Q: What is the target, and where does the binder sit on it?
The target sequence is: MNEQLVRDHLLTRYDAWMKAIAEKDIDAIASIYANDAVYMPPGQPRHTGKEAILAVWRTYFTRPDFKALYTPVISISTGLDIAYDVGSYVISLTRDDAPVEIRGKYVVIWKKEQGDWFVAVDIDNTDHPL
The starting design, a 75-residue minibinder, is: MLTPDELAQAAQDFLFDLVRDGPDSENAERSAAAFLASPATPSEKIARLKMALYVASPATRPRIREYIEELRRQQ

Modelled complex:
């Protein structure tokens, strides 16, 4: 496997992630994260383990018209077993019957496990105060 | 030649402009040229456009598909 093949594969993982968000597919979200993954969203305590992370995503999916677009910038280790994405996002949702747009940036760390790639760390913060 | 950061910014600008303002906006037209001229592979550009389809309005999706079809013809 070479770096370009890993990059192409990770982009398909991001496509699956975006599709899961659009469809509010919690099982598809579960397939993205490692079992021992850590998620650190703004304004919340750290969430450790896949089950805790899925509880957070279920909360996101209760909000009307929740949408997210990620724009990844992926760097891959020379050992082809870790990748990090320092990217940007826009979240759209409805609050008090009005559209709200939230811009931010994130770091997502992917690790290779048992022949596939899973998110190990997911941290983000907004560009403006919540 | 765009650096990785400049490529990421161009991709972000184009996709955000397209989703926010629609395909015929001055901002989307300007950022499209930078995105399409970037050195990323056609497959990578297509992947990013497909991600935008999940969030784009029904009115915008046909234009995104046109960008994808043009990139496929260049492969």
């Amino acid at each position: 496997m070479n770096e370009q093949l890993v990059r192409d594969h990770l982009l398909t993982r991001y496509d699956a992630w975006m599709k899961a968000i659009a469809e509010k597919d919690i099982d598809a979200i579960a397939s993205i994260y490692a079992n021992d993954a850590v998620y650190m969203p703004p304004g919340q305590p750290r969430h450790t383990g896949k089950e805790a992370i899925l509880a957070v995503w279920r909360t996101y999916f209760t909000r009307p018209d929740f949408k997210a677009l990620y724009t990844p910038v992926i760097s891959i280790s020379t050992g082809l077993d870790i990748a990090y994405d320092v990217g940007s996002y826009v979240i759209s949702l409805t609050r008090d019957d009005a559209p709200v747009e939230i811009r931010g940036k994130y770091v997502v760390i992917w690790k290779k496990e048992q022949g596939d790639w899973f998110v190990a760390v997911d941290i983000d913060n907004t560009d403006h105060p919540l | 030649m765009l650096t990785p950061d400049e490529l990421a910014q161009a991709a972000q600008d184009f996709l955000f402009d397209l989703v926010r303002d629609g395909p015929d906006s001055e901002n989307a037209e300007r950022s499209a040229a930078a995105f399409l001229a970037s050195p990323a592979t056609p497959s990578e550009k297509i992947a990013r456009l497909k991600m935008a389809l999940y969030v784009a309005s029904p009115a915008t999706r046909p234009r995104i598909r046109e960008y994808i079809e043009e990139l496929r013809r260049q492969q």

A: It is a DUF4440 domain-containing protein from Burkholderiaceae. The site spans a helical face, including Leu11, Asp15 and Met18, and neighboring strands carrying Leu69, Thr71, Val90 and Glu101. The binder meets it with helices 1 and 3. All the complexes here are computer models, so every binding outcome is a prediction, not a measurement.

Q: Round 1 mutates the binder's Phe16 to Leu, Lys50 to Arg and Val55 to Ala. What happens?

A: Phe16 lies against the target's Leu69, Thr71, Val90 and Arg103, Lys50 grazes Asp15, and Val55 touches Leu69. Predicted binding is essentially unchanged, so the starting design remains the current lead. Leu16 keeps only Leu69 and Val90, and Ala55 recedes, while Arg50 forms a salt bridge with Asp15. Gains and losses may cancel.

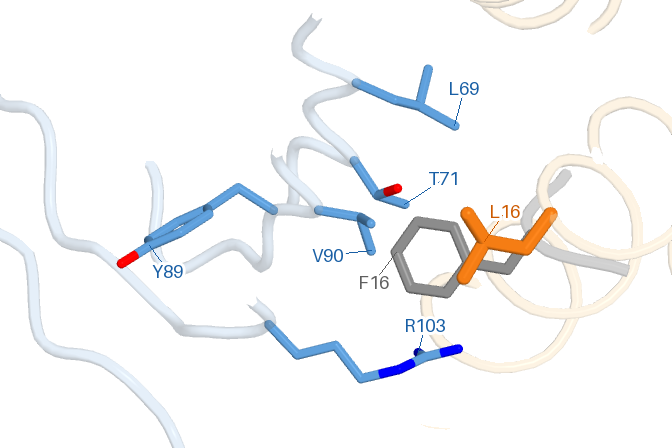
Phe16 to Leu near the target's Leu69 and Val90, with the old side chain gray, the new one orange and target residues blue. These views use one predicted model apiece and draw its polar contacts as dashes; the description keeps to bonds found in a majority of the models.

Q: What about Arg20 to Phe, Glu44 to Tyr and Lys50 to Gly?

A: Arg20 sits near the target's like-charged Arg103, Glu44 touches Leu11, and Lys50 skims Asp15. The set is predicted to diminish binding sharply and is dropped. No reliable complex emerges, leaving no contacts to interpret, though glycine could weaken helix 3.

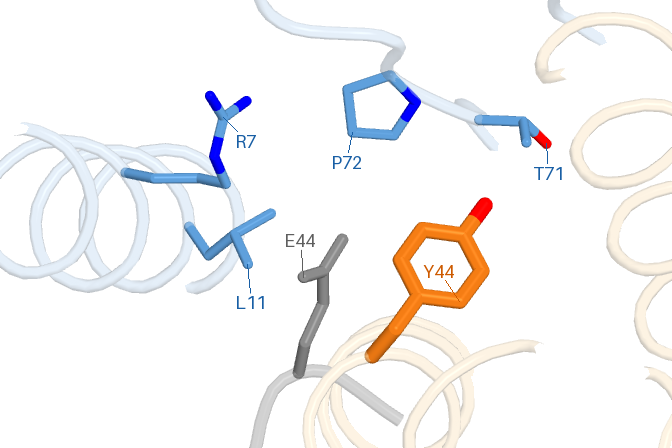
Glu44 to Tyr beside the target's Arg7 and Leu11.

Q: Round 3 brings Leu15 to Tyr, Phe16 to Leu, Met51 to Phe and Val55 to Ala. How does it fare?

A: Leu15 brushes the target's Leu69 and Thr71, and Met51 nestles among Tyr14, Asp15, Met18 and Pro72. Phe16 and Val55 sit as in round 1. These mutations are predicted to boost binding, and all four enter the lead. Tyr15 and Ala55 meet Leu69, Leu16 keeps Val90, Phe51 adds Leu11, and Lys50 now pairs with Asp15. The new rings may cover the greasy surface better, but neither is tested alone.

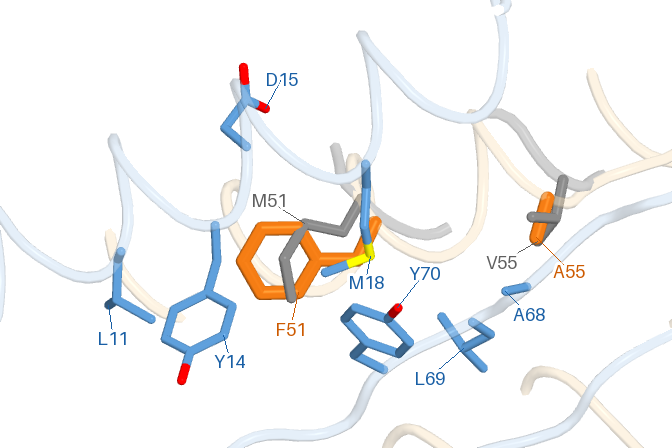
Met51 to Phe and Val55 to Ala near the target's Leu11, Met18 and Leu69.

Q: And Lys50 to Tyr, Tyr54 to Asn and Ala56 to Trp?

A: Lys50 has its salt bridge to the target's Asp15. Tyr54 hydrogen-bonds to that same aspartate and rests on Met18 and Lys19, while Ala56 grazes Lys67. Predicted binding falls steeply, and the lead stands. The binder's placement becomes uncertain, plausibly because both partners of Asp15 are replaced.

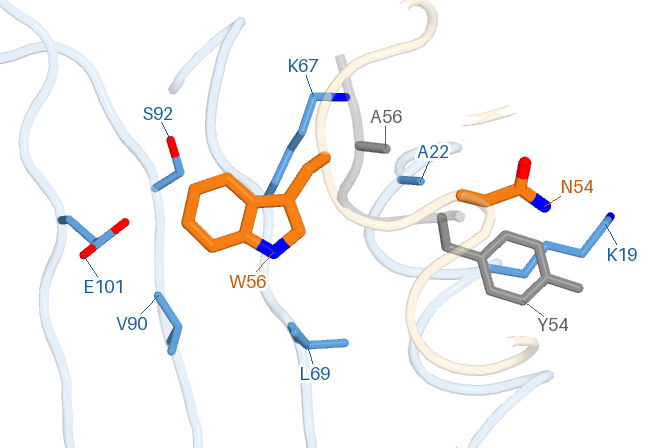
Tyr54 to Asn and Ala56 to Trp near the target's Lys19, Ala22 and Lys67.

Q: What comes of Arg20 to Ile with Ser57 to Gln?

A: In the current lead, Arg20 forms a salt bridge with the target's Glu101, and Ser57 lightly touches Lys67. The pair is predicted to diminish binding greatly and is discarded. There is no dependable structure, but isoleucine cannot pair with a glutamate, which may be the cost.

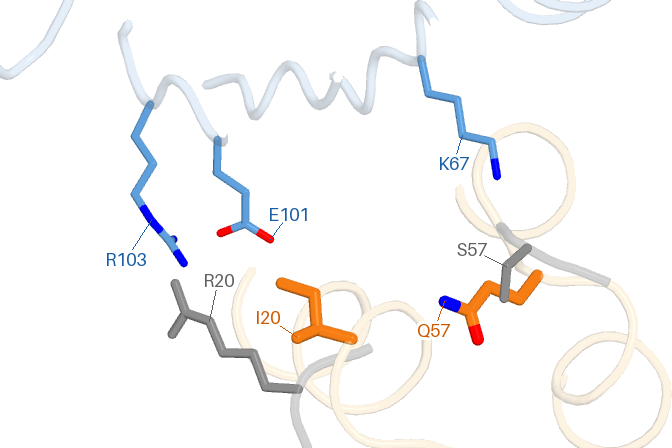
Arg20 to Ile and Ser57 to Gln with the target's Lys67, Glu101 and Arg103.

Q: Round 6 has Glu44 to Tyr, Tyr54 to Trp and Ala56 to Gln. What follows?

A: Glu44 and Ala56 only skim the target's Leu11 and Lys67, whereas Tyr54 hydrogen-bonds to Asp15. A large loss of binding is predicted, so nothing carries forward. The docking is unresolved. Tryptophan is aromatic too, but bulkier and without the hydroxyl, so it may fit poorly.

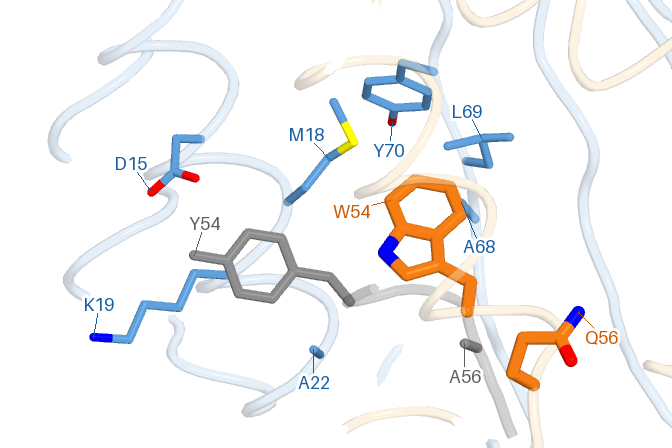
Tyr54 to Trp and Ala56 to Gln, overlaid on the lead's pose near the target's Asp15, Met18 and Leu69.

Q: How about Ala8 to Leu and Tyr54 to Glu?

A: Ala8 sits against the target's Thr71, and Tyr54 against Asp15, Met18 and Lys19. Together these are predicted to diminish binding severely, and the lead is unchanged. No convincing arrangement appears. Glutamate would bring negative charge beside Asp15, a likely source of repulsion.

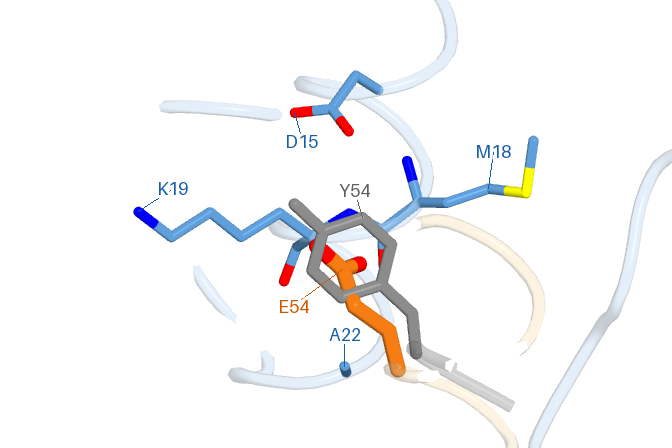
Tyr54 to Glu, overlaid on the lead's pose beside the target's Asp15 and Lys19.

Q: What do Pro4 to Arg and Lys50 to Arg do?

A: Pro4, early in helix 1, brushes the target's Val73, and Lys50 pairs with Asp15. A boost in binding is predicted, and both join the lead. Arg50 keeps the salt bridge, while Arg4 lies along the target's Arg7 despite their like charges. Added surface contact or arginine's broader charged group might help, but the credit cannot be divided.

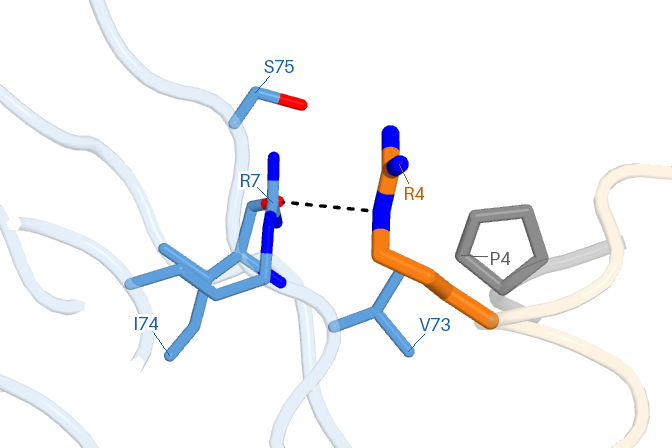
Pro4 to Arg near the target's Arg7 and Val73.

Q: Round 9 is Tyr54 to Leu alone. What is the result?

A: Tyr54 hydrogen-bonds to the target's Asp15 and covers Met18, Lys19 and Ala22. This single mutation is predicted to diminish binding drastically, so tyrosine stays. The variant has no trustworthy placement. Hydrophobicity alone seems insufficient: the site probably needs a flat ring carrying a hydroxyl, which would also fit the results with Asn, Trp and Glu.

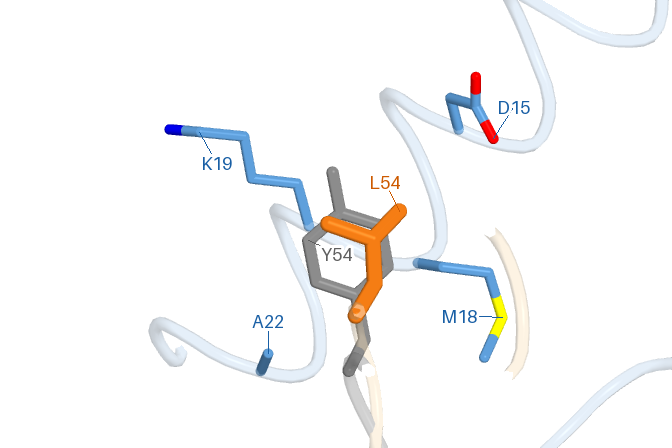
Tyr54 to Leu by the target's Asp15, Met18, Lys19 and Ala22.

Q: And Leu2 to Thr, also alone?

A: Leu2, in the binder's opening loop, has no lasting contact with the target. The mutation is predicted to boost binding and is kept. Thr2 makes no stable contact either, and the binder's Gln12 loses touch with the target's Thr71, so the contacts do not explain the gain.

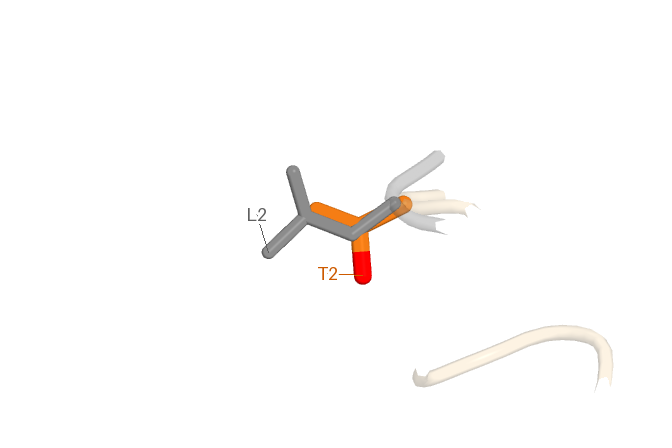
Leu2 to Thr, with no target residue close enough to draw.

Q: What happens with Arg4 to Trp, Asp5 to Ala and Ala56 to Pro?

A: Arg4 lies along the target's Arg7, while Asp5 and Ala56 graze Val73 and Lys67. Modeled binding drops heavily, and the lead holds. Without a credible complex the cause is unclear, though proline could distort the loop after helix 3.

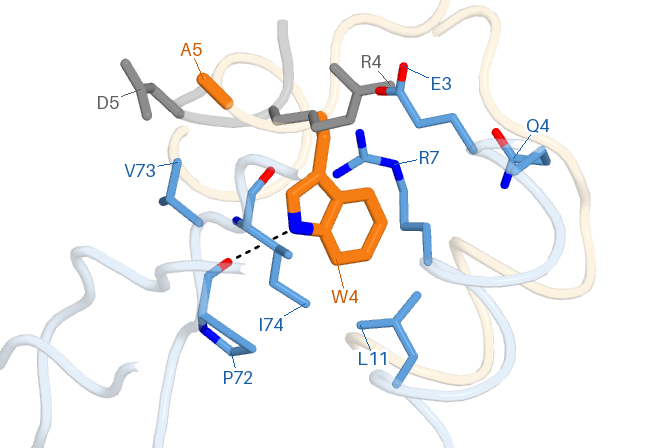
Arg4 to Trp and Asp5 to Ala near the target's Arg7 and Val73.

Q: Round 12 combines Arg20 to Lys, Arg50 to Phe, Phe51 to Ala and Tyr54 to Leu. What then?

A: Arg20 pairs with the target's Glu101, Arg50 and Tyr54 hold Asp15, and Phe51 fills the patch around Tyr14, Met18 and Pro72. The combination is predicted to diminish binding greatly and is set aside. No reliable structure results. Leu54 is damaging by itself in round 9, so little can be concluded about the others.

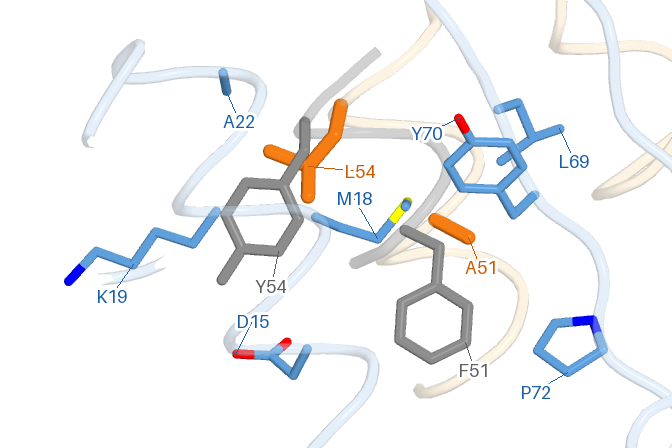
Phe51 to Ala and Tyr54 to Leu, overlaid on the lead's pose near the target's Asp15, Met18 and Pro72.

Q: What of Arg4 to His, Val19 to Ile, Arg48 to Lys and Ala56 to Leu?

A: Arg4 touches the target's Arg7, and Arg48 hydrogen-bonds to the backbone of Pro72. Val19 skims Ser92 and Pro99, and Ala56 skims Lys67. The prediction is much weaker binding, so none is kept. The pose is too uncertain to single out a cause, although replacing Ala56 again accompanies a loss.

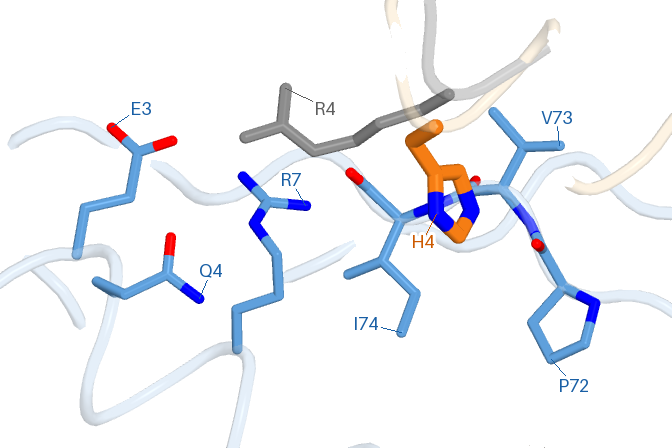
Arg4 to His, overlaid on the lead's pose beside the target's Gln4 and Arg7.

Q: And Gln12 to Glu, Tyr15 to Ile and Tyr54 to Leu?

A: Gln12 hydrogen-bonds to the target's Ser88 and touches Val90, Tyr15 covers Leu69 and Val90, and Tyr54 holds Asp15. These too are predicted to diminish binding sharply, leaving the lead in place. The complex is poorly defined, and Leu54 alone could account for that.

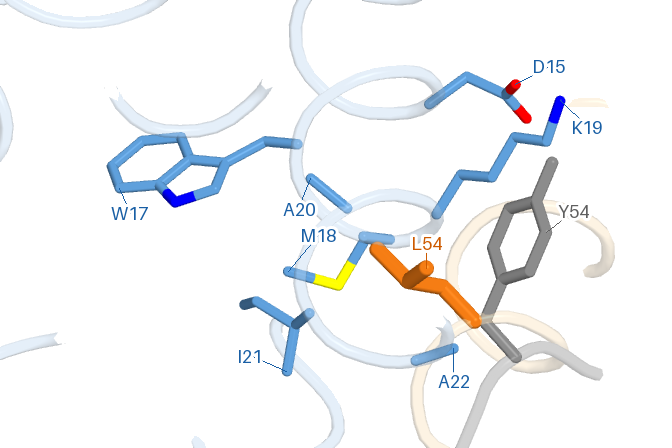
Tyr54 to Leu, overlaid on the lead's pose near the target's Asp15, Met18 and Ala22.

Q: Round 15 makes Val19 to Leu, Pro58 to Glu and Thr60 to Ser. How does that go?

A: Val19 only just reaches the target's Ser92 and Pro99, while Pro58 and Thr60, in helix 4, make no lasting contact. The trio is predicted to boost binding and becomes part of the lead. Leu19 settles against Ser92 and Glu101, while Glu58 and Ser60 stay off the interface. Leucine's longer reach may be responsible, though the other two could act through the fold.

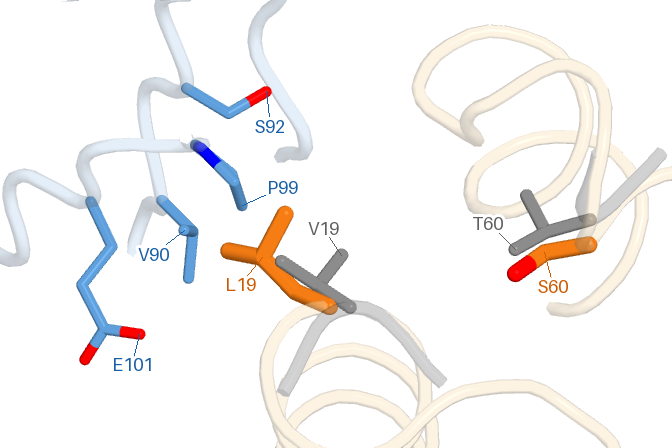
Val19 to Leu and Thr60 to Ser, with the target's Ser92, Pro99 and Glu101.

Q: What about Ala8 to Thr, Ala11 to Arg, Arg20 to Trp and Ala52 to Glu?

A: Ala8 touches the target's Thr71 and Ala11 grazes it, Arg20 pairs with Glu101, and Ala52 brushes Leu69. Binding is predicted to diminish steeply, and the set is dropped. No clear docking remains. Three larger side chains may crowd the strands, and tryptophan cannot keep the salt bridge.

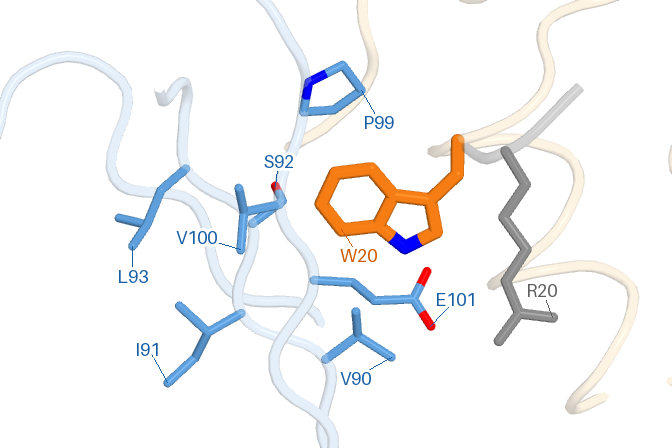
Arg20 to Trp, overlaid on the lead's pose near the target's Ser92 and Glu101.

Q: How do Gln12 to Arg, Arg48 to His and Phe51 to Tyr fare?

A: Gln12 touches the target's Val90, Arg48 bonds to the Pro72 backbone, and Phe51 sits among Leu11, Tyr14, Asp15, Met18 and Pro72. Predicted binding gets a boost, and the lead takes all three. Arg12 lies on Ser88 and Val90, despite nearby Arg103, and His48 trades the hydrogen bond for contact with Thr71 and Pro72. Tyr51 still fills its patch and hydrogen-bonds to the Leu11 backbone, a plausible but unisolated source of the gain.

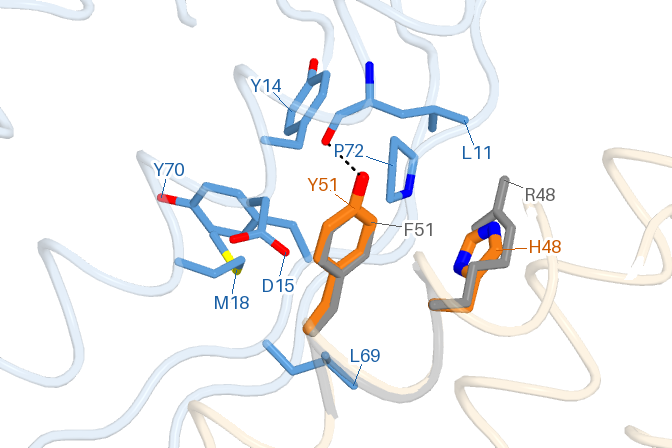
Phe51 to Tyr and Arg48 to His near the target's Leu11, Met18 and Pro72.

Q: What follows from Arg12 to Trp and Tyr15 to Phe?

A: Arg12 rests on the target's Ser88 and Val90, and Tyr15 on Leu69 and Val90. The pair is predicted to diminish binding greatly and is not kept. Trp12 spreads across Thr71, Ser88, Tyr89 and Val90, but Phe15 retains only Leu69. The binder's Ala8, Leu16 and Leu19 lose the target's Thr71, Glu101 and Ser92, respectively. The bulky ring may be levering helix 1 away.

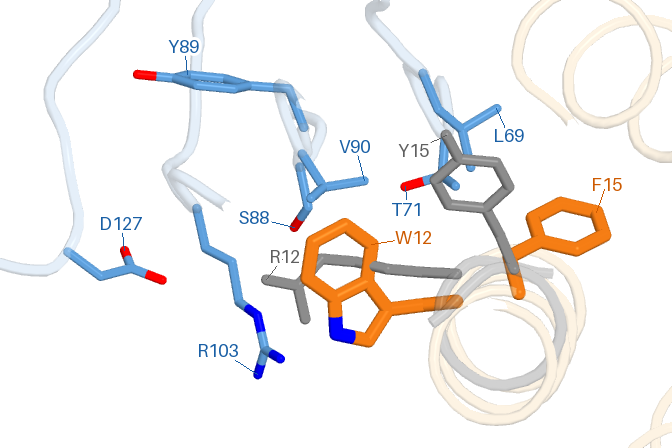
Arg12 to Trp and Tyr15 to Phe over the target's Leu69, Thr71, Ser88 and Val90.

Q: And Asp5 to Val, Ala8 to Leu and Arg12 to Gln?

A: Asp5 grazes the target's Val73, Ala8 touches Thr71, and Arg12 lies on Ser88 and Val90. Predicted binding is greatly diminished, so the lead stays. Val5 loses contact, Leu8 reaches Thr71 and Val73, and Gln12 meets only Thr71. The binder's Tyr15 gains a hydrogen bond to Ser92, but Leu16 leaves Glu101. Earlier leads tolerate Gln12, so a shift of helix 1 caused by Leu8 is one possibility.

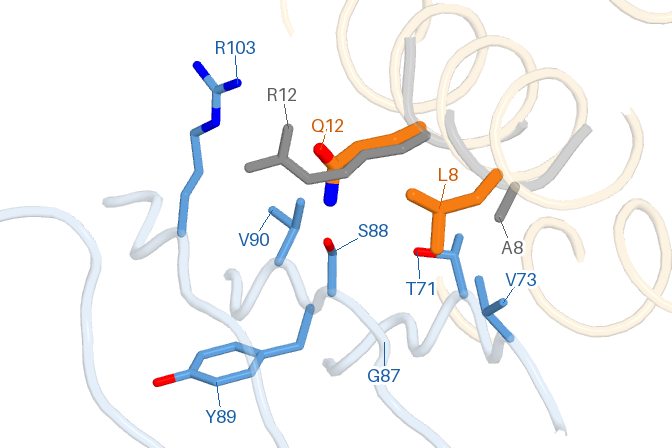
Arg12 to Gln and Ala8 to Leu near the target's Thr71, Val73 and Val90.

Q: Which design comes out best overall?

A: The one from round 17, which carries the mutations of rounds 3, 8, 10, 15 and 17. It is predicted to bind far better than the start, with a confidently modeled interface.
Its sequence is: MTTRDELAQAARDFYLDLLRDGPDSENAERSAAAFLASPATPSEKIAHLRYALYAASEASRPRIREYIEELRRQQ

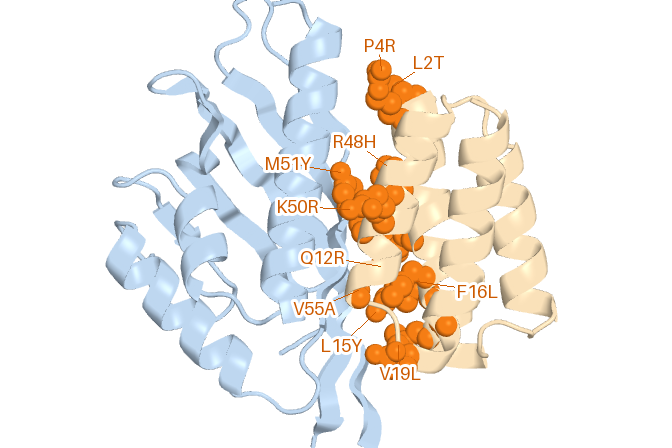
The final complex, with the target pale blue, the binder pale orange and side chains that differ from the start as orange spheres.

Q: So what does this target want from a binder?

A: On helix 3, the predictions favor Tyr54 and Arg50 holding the target's Asp15, Tyr51 filling the patch by Met18 and Pro72 while bonding to the Leu11 backbone, His48 against Pro72, and small alanines at 47 and 55. On helix 1, they favor Arg4 and Arg12 lying along the surface, a small Ala8, Tyr15 and leucines at 16 and 19 covering the strands, and Arg20 paired with the target's Glu101.

The clearest thing to avoid is replacing Tyr54. Losing Arg20, enlarging Ala8, replacing Ala56 and putting tryptophan at 12 also look unfavorable, though each appears only alongside other mutations.